# Mutating a minibinder against a Chloroflexota response regulator

A tryptophan sits in a loop just past the end of a helix on this target, a response regulator transcription factor from a Chloroflexota bacterium (the sequence may cover only one domain). The binder was a 90-residue miniprotein. All structures and binding effects described here came from prediction, and none was measured.

Target sequence: MSFGPPSVLPASPRVVIVDADRRIQQSLADLLGVTGEVQVVGRAGDVRAALELVDRERPDVVLMDPRLPDIDAGLALITGIARAWPSMRVVLTGWNDTAGHMPLDATDTAYVSKSATPEQFSAAIVLACCPV

Starting binder: MFKEKDYTISIRVYKAPPSSSSSSDEIDHELSYIDEKKVGKKVYERAKKLLEEKRKELEKEEGIFLIVARVEDPNGNIHVMPELLRRKKQ

Computed backbone of the complex, before any changes:
């Protein structure tokens, strides 16, 4: 199986959404559906549900708001994912200064604002799983 | 840099539910990175040892666990050392 460097035309990245707000989960799933460039395969609202979901679905990217319910929980989840599933990528999302409160250089994660367009969200996810 | 006794070290465990939905009371605390240079060797080694002890305890159980050693310094800064354990019964 070849997921690293593509050997054929790449399939759409499989994405799970992790956000404590269920309405935000739905809005993000709808937003990502607009471009057709990614496939949302699940949604979770806390660390425990996210662990079950990523183990079951094995997505390419986790789109995560780290407030689960606080940033410490999100940081722990990001780190656990990176250690247990080294090929799985995380893209962070949030409002305003969420990125400024995360040690992003230590987690090798990208950030996309919740005010971003559908195209910007999809591009961030595609870039995260298929960097050049 | 603070003295070892001034740090609070604890362990938190998040257990993924079985396929549907058992809410668990095992999750009882939250964390962020532990760095030996920031907390000192003694605190780092104690946190690492507590994490290893919890991992050994949980290796006997089936499931997915995020195990987190948590260190709070006197300024209220939180440092974590997380470890994910996936245990399948044979």
């Amino acid at each position: 199986m070849s997921f690293g460097p593509p050997s054929v035309l790449p399939a759409s990245p499989r994405v799970v959404i992790v956000d404590a707000d269920r309405r935000i989960q739905q809005s993000l799933a709808d937003l990502l559906g607009v471009t057709g460039e990614v496939q949302v395969v699940g949604r979770a609202g806390d660390v425990r549900a996210a662990l079950e979901l990523v183990d079951r679905e094995r997505p390419d990217v986790v789109l995560m708001d780290p407030r689960l319910p606080d940033i410490d929980a999100g940081l722990a989840l990001i780190t656990g994912i990176a250690r247990a599933w080294p090929s799985m990528r995380v893209v962070l999302t949030g409002w305003n200064d969420t990125a400024g409160h995360m040690p992003l250089d230590a987690t090798d994660t990208a950030y996309v604002s919740k005010s971003a367009t559908p195209e910007q969200f999809s591009a961030a996810i595609v870039l995260a799983c298929c960097p050049v | 840099m603070f003295k070892e006794k001034d740090y609070t070290i604890s362990i938190r465990v998040y257990k993924a539910p079985p396929s549907s939905s058992s809410s668990s009371d095992e999750i009882d605390h939250e964390l962020s990175y532990i760095d030996e240079k920031k907390v000192g060797k003694k605190v780092y080694e104690r946190a690492k040892k507590l994490l290893e002890e919890k991992r050994k305890e949980l290796e006997k159980e089936e499931g997915i666990f995020l195990i987190v050693a948590r260190v709070e310094d006197p300024n209220g800064n939180i440092h974590v050392m997380p470890e994910l354990l996936r245990r399948k019964k044979q």

Each step mutated the incumbent, meaning the best binder so far, and was judged against it. The starting design had no reliably predicted position on the target.

## The binder's loops and strands

Step 1 was Y33P, and the variant was predicted to bind less tightly than the incumbent. It replaced an aromatic loop residue with proline, which restricts the backbone. Neither version docked convincingly, so no particular contact could be blamed.

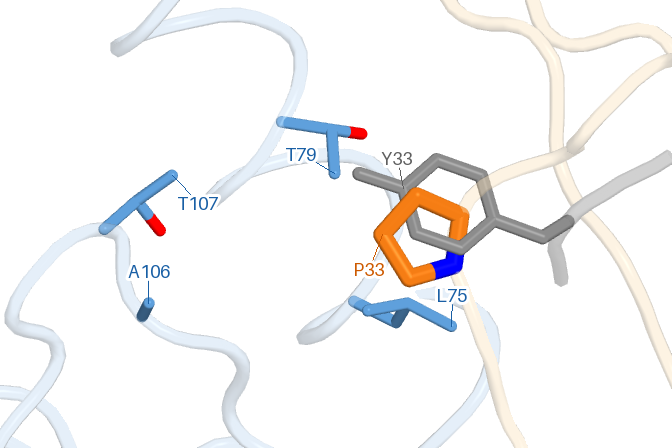
Y33P near target Leu75 and Thr79, with the old side chain in gray, the new one in orange and target residues in blue. Throughout, dashed lines are the polar contacts of just the one model drawn; a bond that most other predictions lack is treated as absent in the text.

In step 2, L84F appeared to impair modelled binding. Phenylalanine kept this strand 4 position hydrophobic while adding bulk and rigidity, but the binder still had no settled placement.

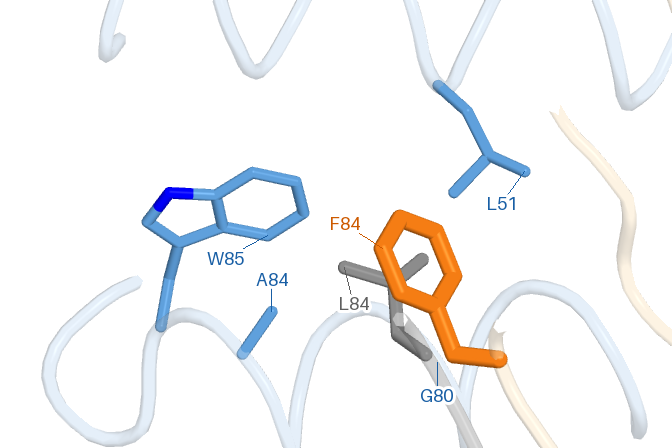
L84F with target Leu51, Gly80, Ala84 and Trp85.

Step 3 made the change S23W/L84F, and the predicted outcome was a decline. A large aromatic in place of a small loop serine did not rescue the phenylalanine variant, and the docking stayed uncertain.

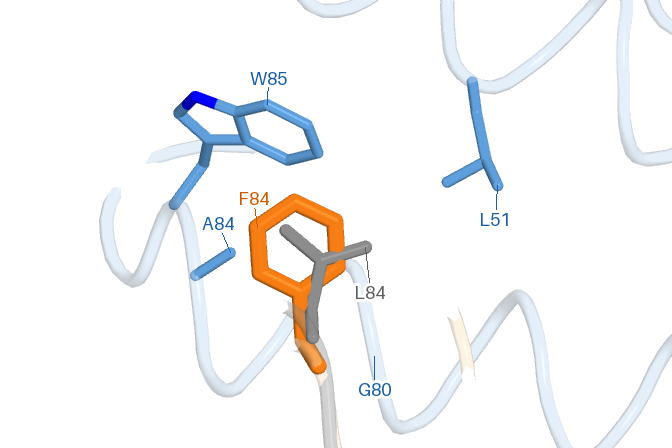
The L84F mutation of step 3, with target Gly80, Ala84 and Trp85.

Applied to the incumbent in step 4, S32N/Y33W/R86L disfavored binding in the model. It enlarged two neighboring loop residues and removed a positive charge from strand 4. With no dependable complex, their effects could not be separated.

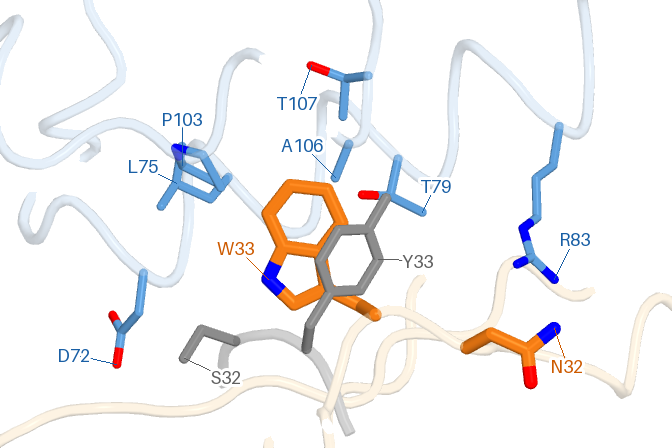
S32N and Y33W with target Leu75, Thr79, Arg83 and Pro103.

With K15E in step 5, the predicted interaction was undermined. This reversed a charge on strand 1, but there were no trustworthy contacts to explain the loss.

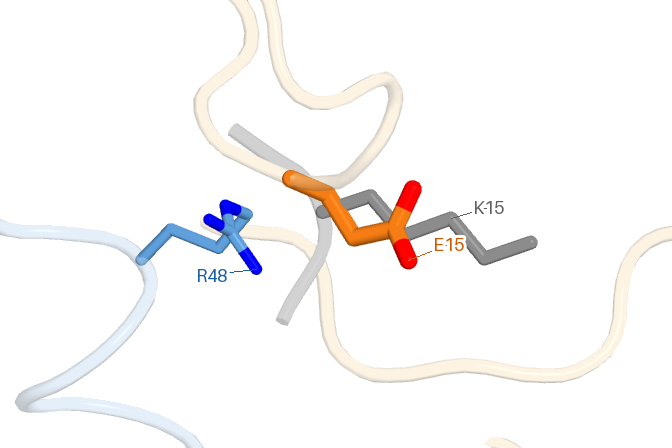
K15E with target Arg48.

The step 6 variant, A16R/Y33F/L84F, was expected to bind less tightly than the incumbent. It put a long cation on strand 1, removed the loop tyrosine's hydroxyl and enlarged binder Leu84 again. No clear binding mode emerged.

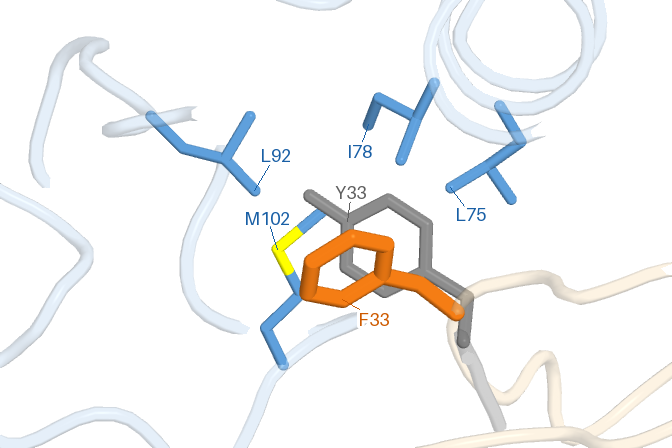
Y33F with target Leu75, Ile78, Leu92 and Met102, the old binder superimposed on the new pose.

In step 7, L31N/S32I/I64Y appeared to weaken predicted binding. Strand 2 lost a hydrophobic side chain, the adjoining loop gained one, and strand 3 received an aromatic. The placement was again too uncertain to interpret.

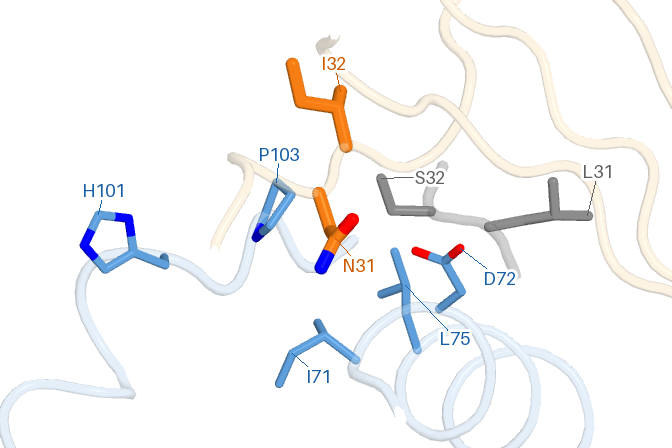
L31N and S32I with target Ile71, Asp72 and Leu75, the old binder overlaid on the new pose.

## Strands 2 and 4

Step 8 introduced E30F, and the computed outcome was essentially no change. Trading an acid for an aromatic on strand 2 left the docking unresolved, and the starting design remained the incumbent.

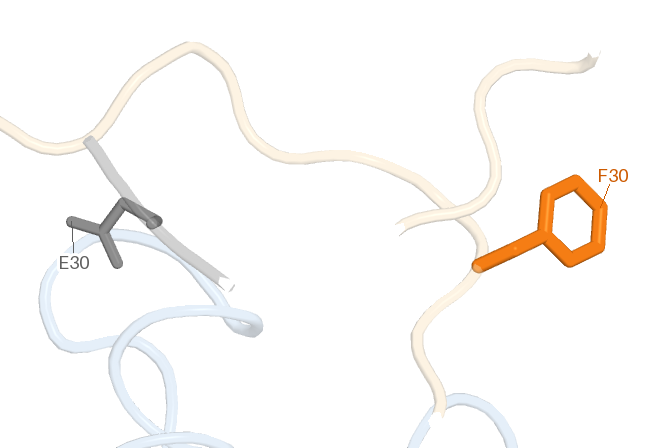
E30F with the old binder overlaid on the new pose and no target residue near enough to draw.

Applied to the incumbent in step 9, V80I strongly favored predicted binding. The binder now took up a defined position, with its new Ile80, on strand 4, resting against Leu75 and Ala76 of a target helix.

Valine and isoleucine are both beta-branched and well suited to strands, but isoleucine is one carbon longer. That extra reach plausibly filled the space over the target's small alanine and met the leucine beside it. As the only mutation, V80I could take the credit, and it was carried forward.

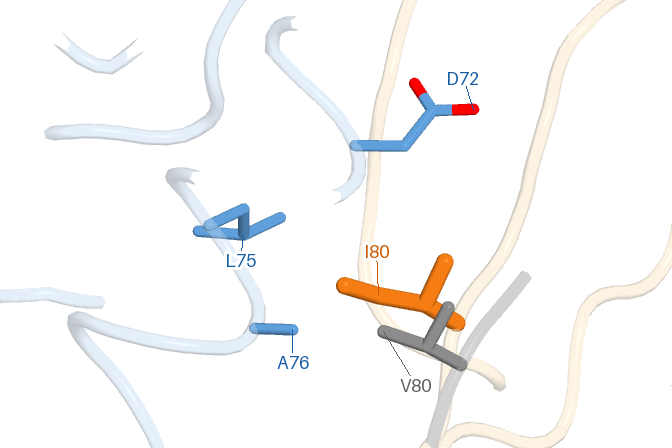
V80I with target Asp72, Leu75 and Ala76.

## The loop before strand 2 and its neighbors

With P18I/D25E/D28S in step 10, the modelled interaction was reinforced. Binder Asp25 had lacked a steady partner, whereas the longer Glu25 formed a salt bridge with target Arg58. In the same loop, Pro18 had lain against target Asp46, while Ile18 only grazed target Asp55. Position 28, on strand 2, made no lasting contact as either aspartate or serine.

The binder also shifted. Its Ala16 settled against target Leu51 and Glu52, and its Pro17 against that same glutamate. In exchange, binder Arg12 lost a salt bridge to target Asp72, and binder Tyr14 and Ile27 left target Ala73 and Ile71, respectively. The new salt bridge was an attractive explanation, but no variant isolated it. All three mutations joined the incumbent.

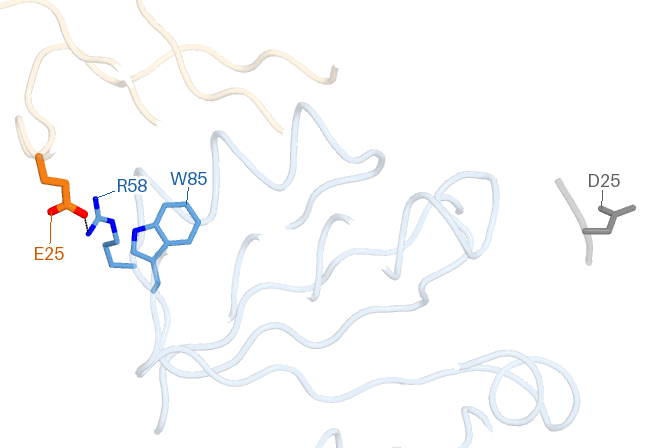
D25E with target Arg58 and Trp85, the old binder superimposed on the new pose.

The step 11 variant, H29N, was predicted to bind about as tightly as the incumbent. On strand 2, histidine and asparagine both leaned on target Arg83, suggesting that this contact did not need a ring. The incumbent kept His29.

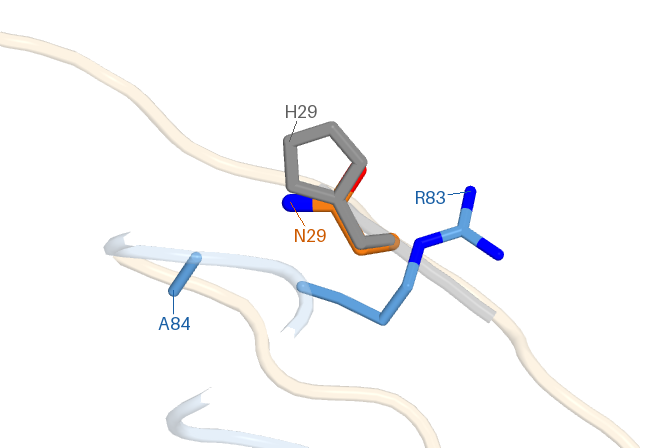
H29N with target Arg83 and Ala84.

## Side chains facing the target's helices

In step 12, Y33P/L84V appeared to impair computed binding. Binder Tyr33 had covered target Leu75 and Thr79 and hydrogen-bonded to the threonine, which proline only brushed. Binder Leu84 had touched target Gly80, Ala84 and Trp85, and the shorter valine no longer reached the tryptophan.

Elsewhere, binder Leu31 lost target Thr79, while binder Leu66 picked up target Leu51. Both mutations gave up contact, so either could have caused the decline, and neither was kept.

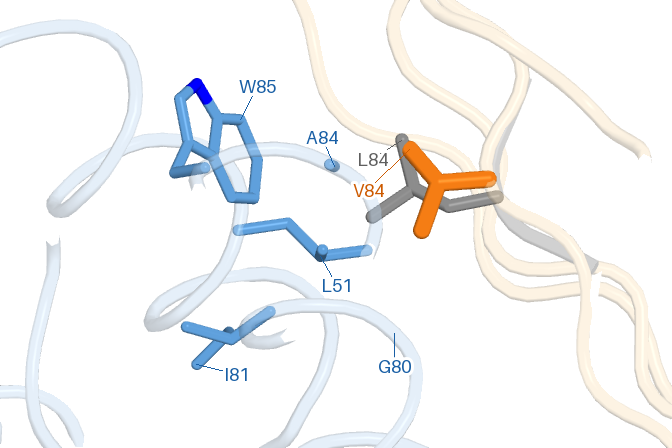
L84V with target Gly80, Ala84 and Trp85.

Step 13 made the change A16W/E25M/I27R, and the predicted outcome was a steep decline. The binder no longer docked reliably. Its Ala16 had fitted against target Arg48, Leu51 and Glu52, where tryptophan may have been too large. Methionine could not replace the salt bridge from binder Glu25 to target Arg58, and arginine put a charge where binder Ile27 had met target Ala84 and Trp85. Any of these could have contributed, and the variant was dropped.

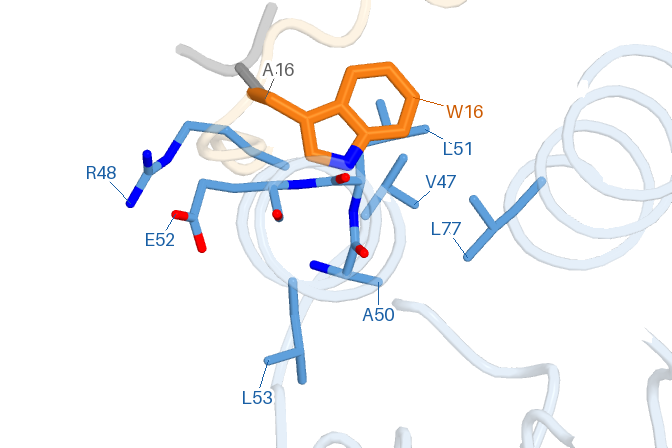
A16W with target Arg48, Leu51 and Glu52, the variant overlaid on the earlier design's pose.

Applied to the incumbent in step 14, I27Y/L31V favored binding in the model. Both positions lay on strand 2. Tyr27 kept the isoleucine's contact with target Ala84 but not with Trp85, and Val31 touched target Thr79 and Arg83 as leucine had. Binder His29 gained target Ala84, while binder Leu84 lost it and binder Arg86 stopped packing against target Asp55.

These contacts did not clearly explain the gain, although strand 2 may have sat better along the helix. Both mutations were carried forward, with the credit undivided.

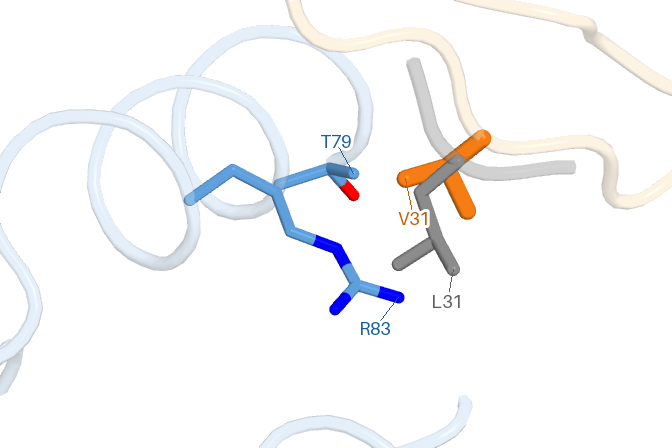
L31V with target Thr79 and Arg83.

With Y27V in step 15, the predicted interaction was badly undermined. Where tyrosine had rested on target Ala84, valine ended up against target Arg67, Ile71 and His101 in a shifted complex. Binder His29 lost target Arg83 and Ala84, and binder Val31 moved from target Thr79 to Ile71. Binder Ile18 met target Arg48, and binder Glu25 came close to the like charge of target Asp70.

Since isoleucine and tyrosine had both supported the earlier placement, valine was perhaps too short to hold the end of the helix. Tyr27 stayed.

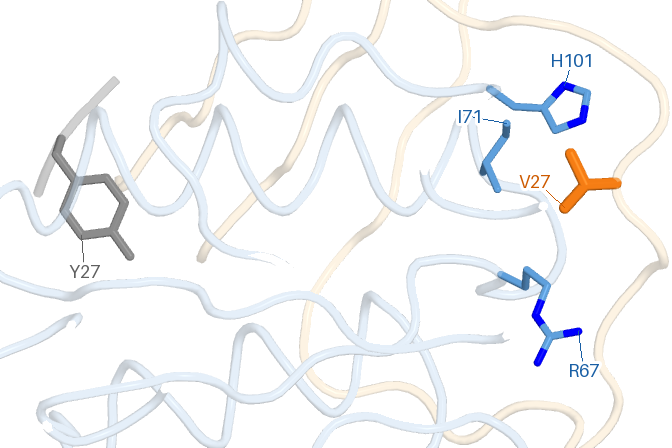
Y27V with target Arg67, Ile71 and His101, the old binder superimposed on the new pose.

The step 16 variant, Y14R, was predicted to bind far less tightly than the incumbent. On strand 1, Tyr14 had packed against target Val47, whereas arginine formed a salt bridge with target Asp70, and the binder moved. Its Ala16 and Pro17 lost their hold on the target's Leu51/Glu52 patch.

Binder Ile18 and Tyr27 found target Pro69 and Ile71, respectively, and binder Tyr33 hydrogen-bonded to the backbone of target Leu75. The new contacts apparently could not make up for the lost packing, and the mutation was discarded.

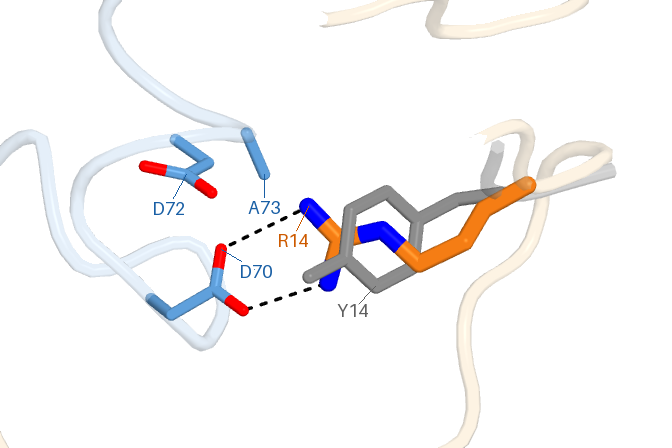
Y14R with target Asp70, Asp72 and Ala73, the old binder overlaid on the new pose.

## The interface as a whole

The best design came from step 14 and carried P18I/D25E/I27Y/D28S/L31V/V80I. It had a confidently modelled interface and was predicted to bind far better than the start.

Final binder: MFKEKDYTISIRVYKAPISSSSSSEEYSHEVSYIDEKKVGKKVYERAKKLLEEKRKELEKEEGIFLIVARVEDPNGNIHIMPELLRRKKQ

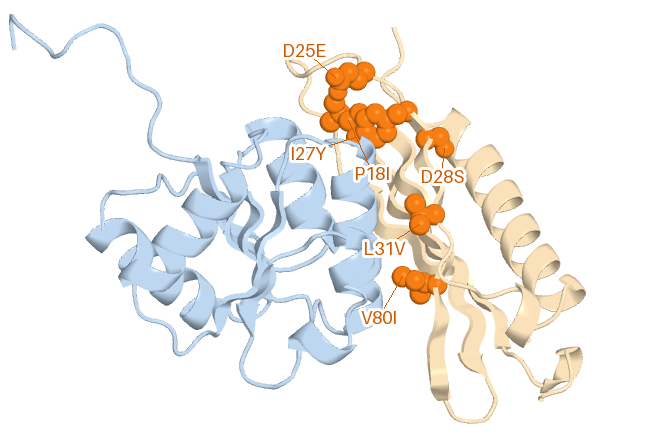
The final complex, with the target in pale blue, the binder in pale orange and side chains that differ from the start as orange spheres.

The predictions favored covering the target helix from Leu75 to Ala84 with closely fitting, mostly nonpolar side chains. The best-supported choice was isoleucine at binder position 80, over target Leu75 and Ala76, with binder Leu66, Val68 and Pro82 also meeting that alanine. Farther along, the model suited tyrosine at binder 33 against target Thr79, an aliphatic residue at 31, histidine or asparagine at 29, a sizeable uncharged residue at 27, and leucine at 84 reaching target Trp85.

On the neighboring helix, the favored arrangement had binder Tyr14 on target Val47, and small Ala16 and Ile64 on target Leu51. Salt bridges surrounded this packing: binder Arg12, Glu25, Arg70 and Arg86 paired with target Asp70, Arg58, Asp72 and Asp55, respectively, although Arg86 also lay near the like-charged Arg58. None of these bridges was tested alone.

The predictions argued most clearly against valine at binder positions 27 and 80, and against trading the packing of Tyr14 for a charge. Bulk at 16, proline at 33 and a shorter residue at 84 also looked unfavorable, though that evidence came from combined mutations or uncertain complexes.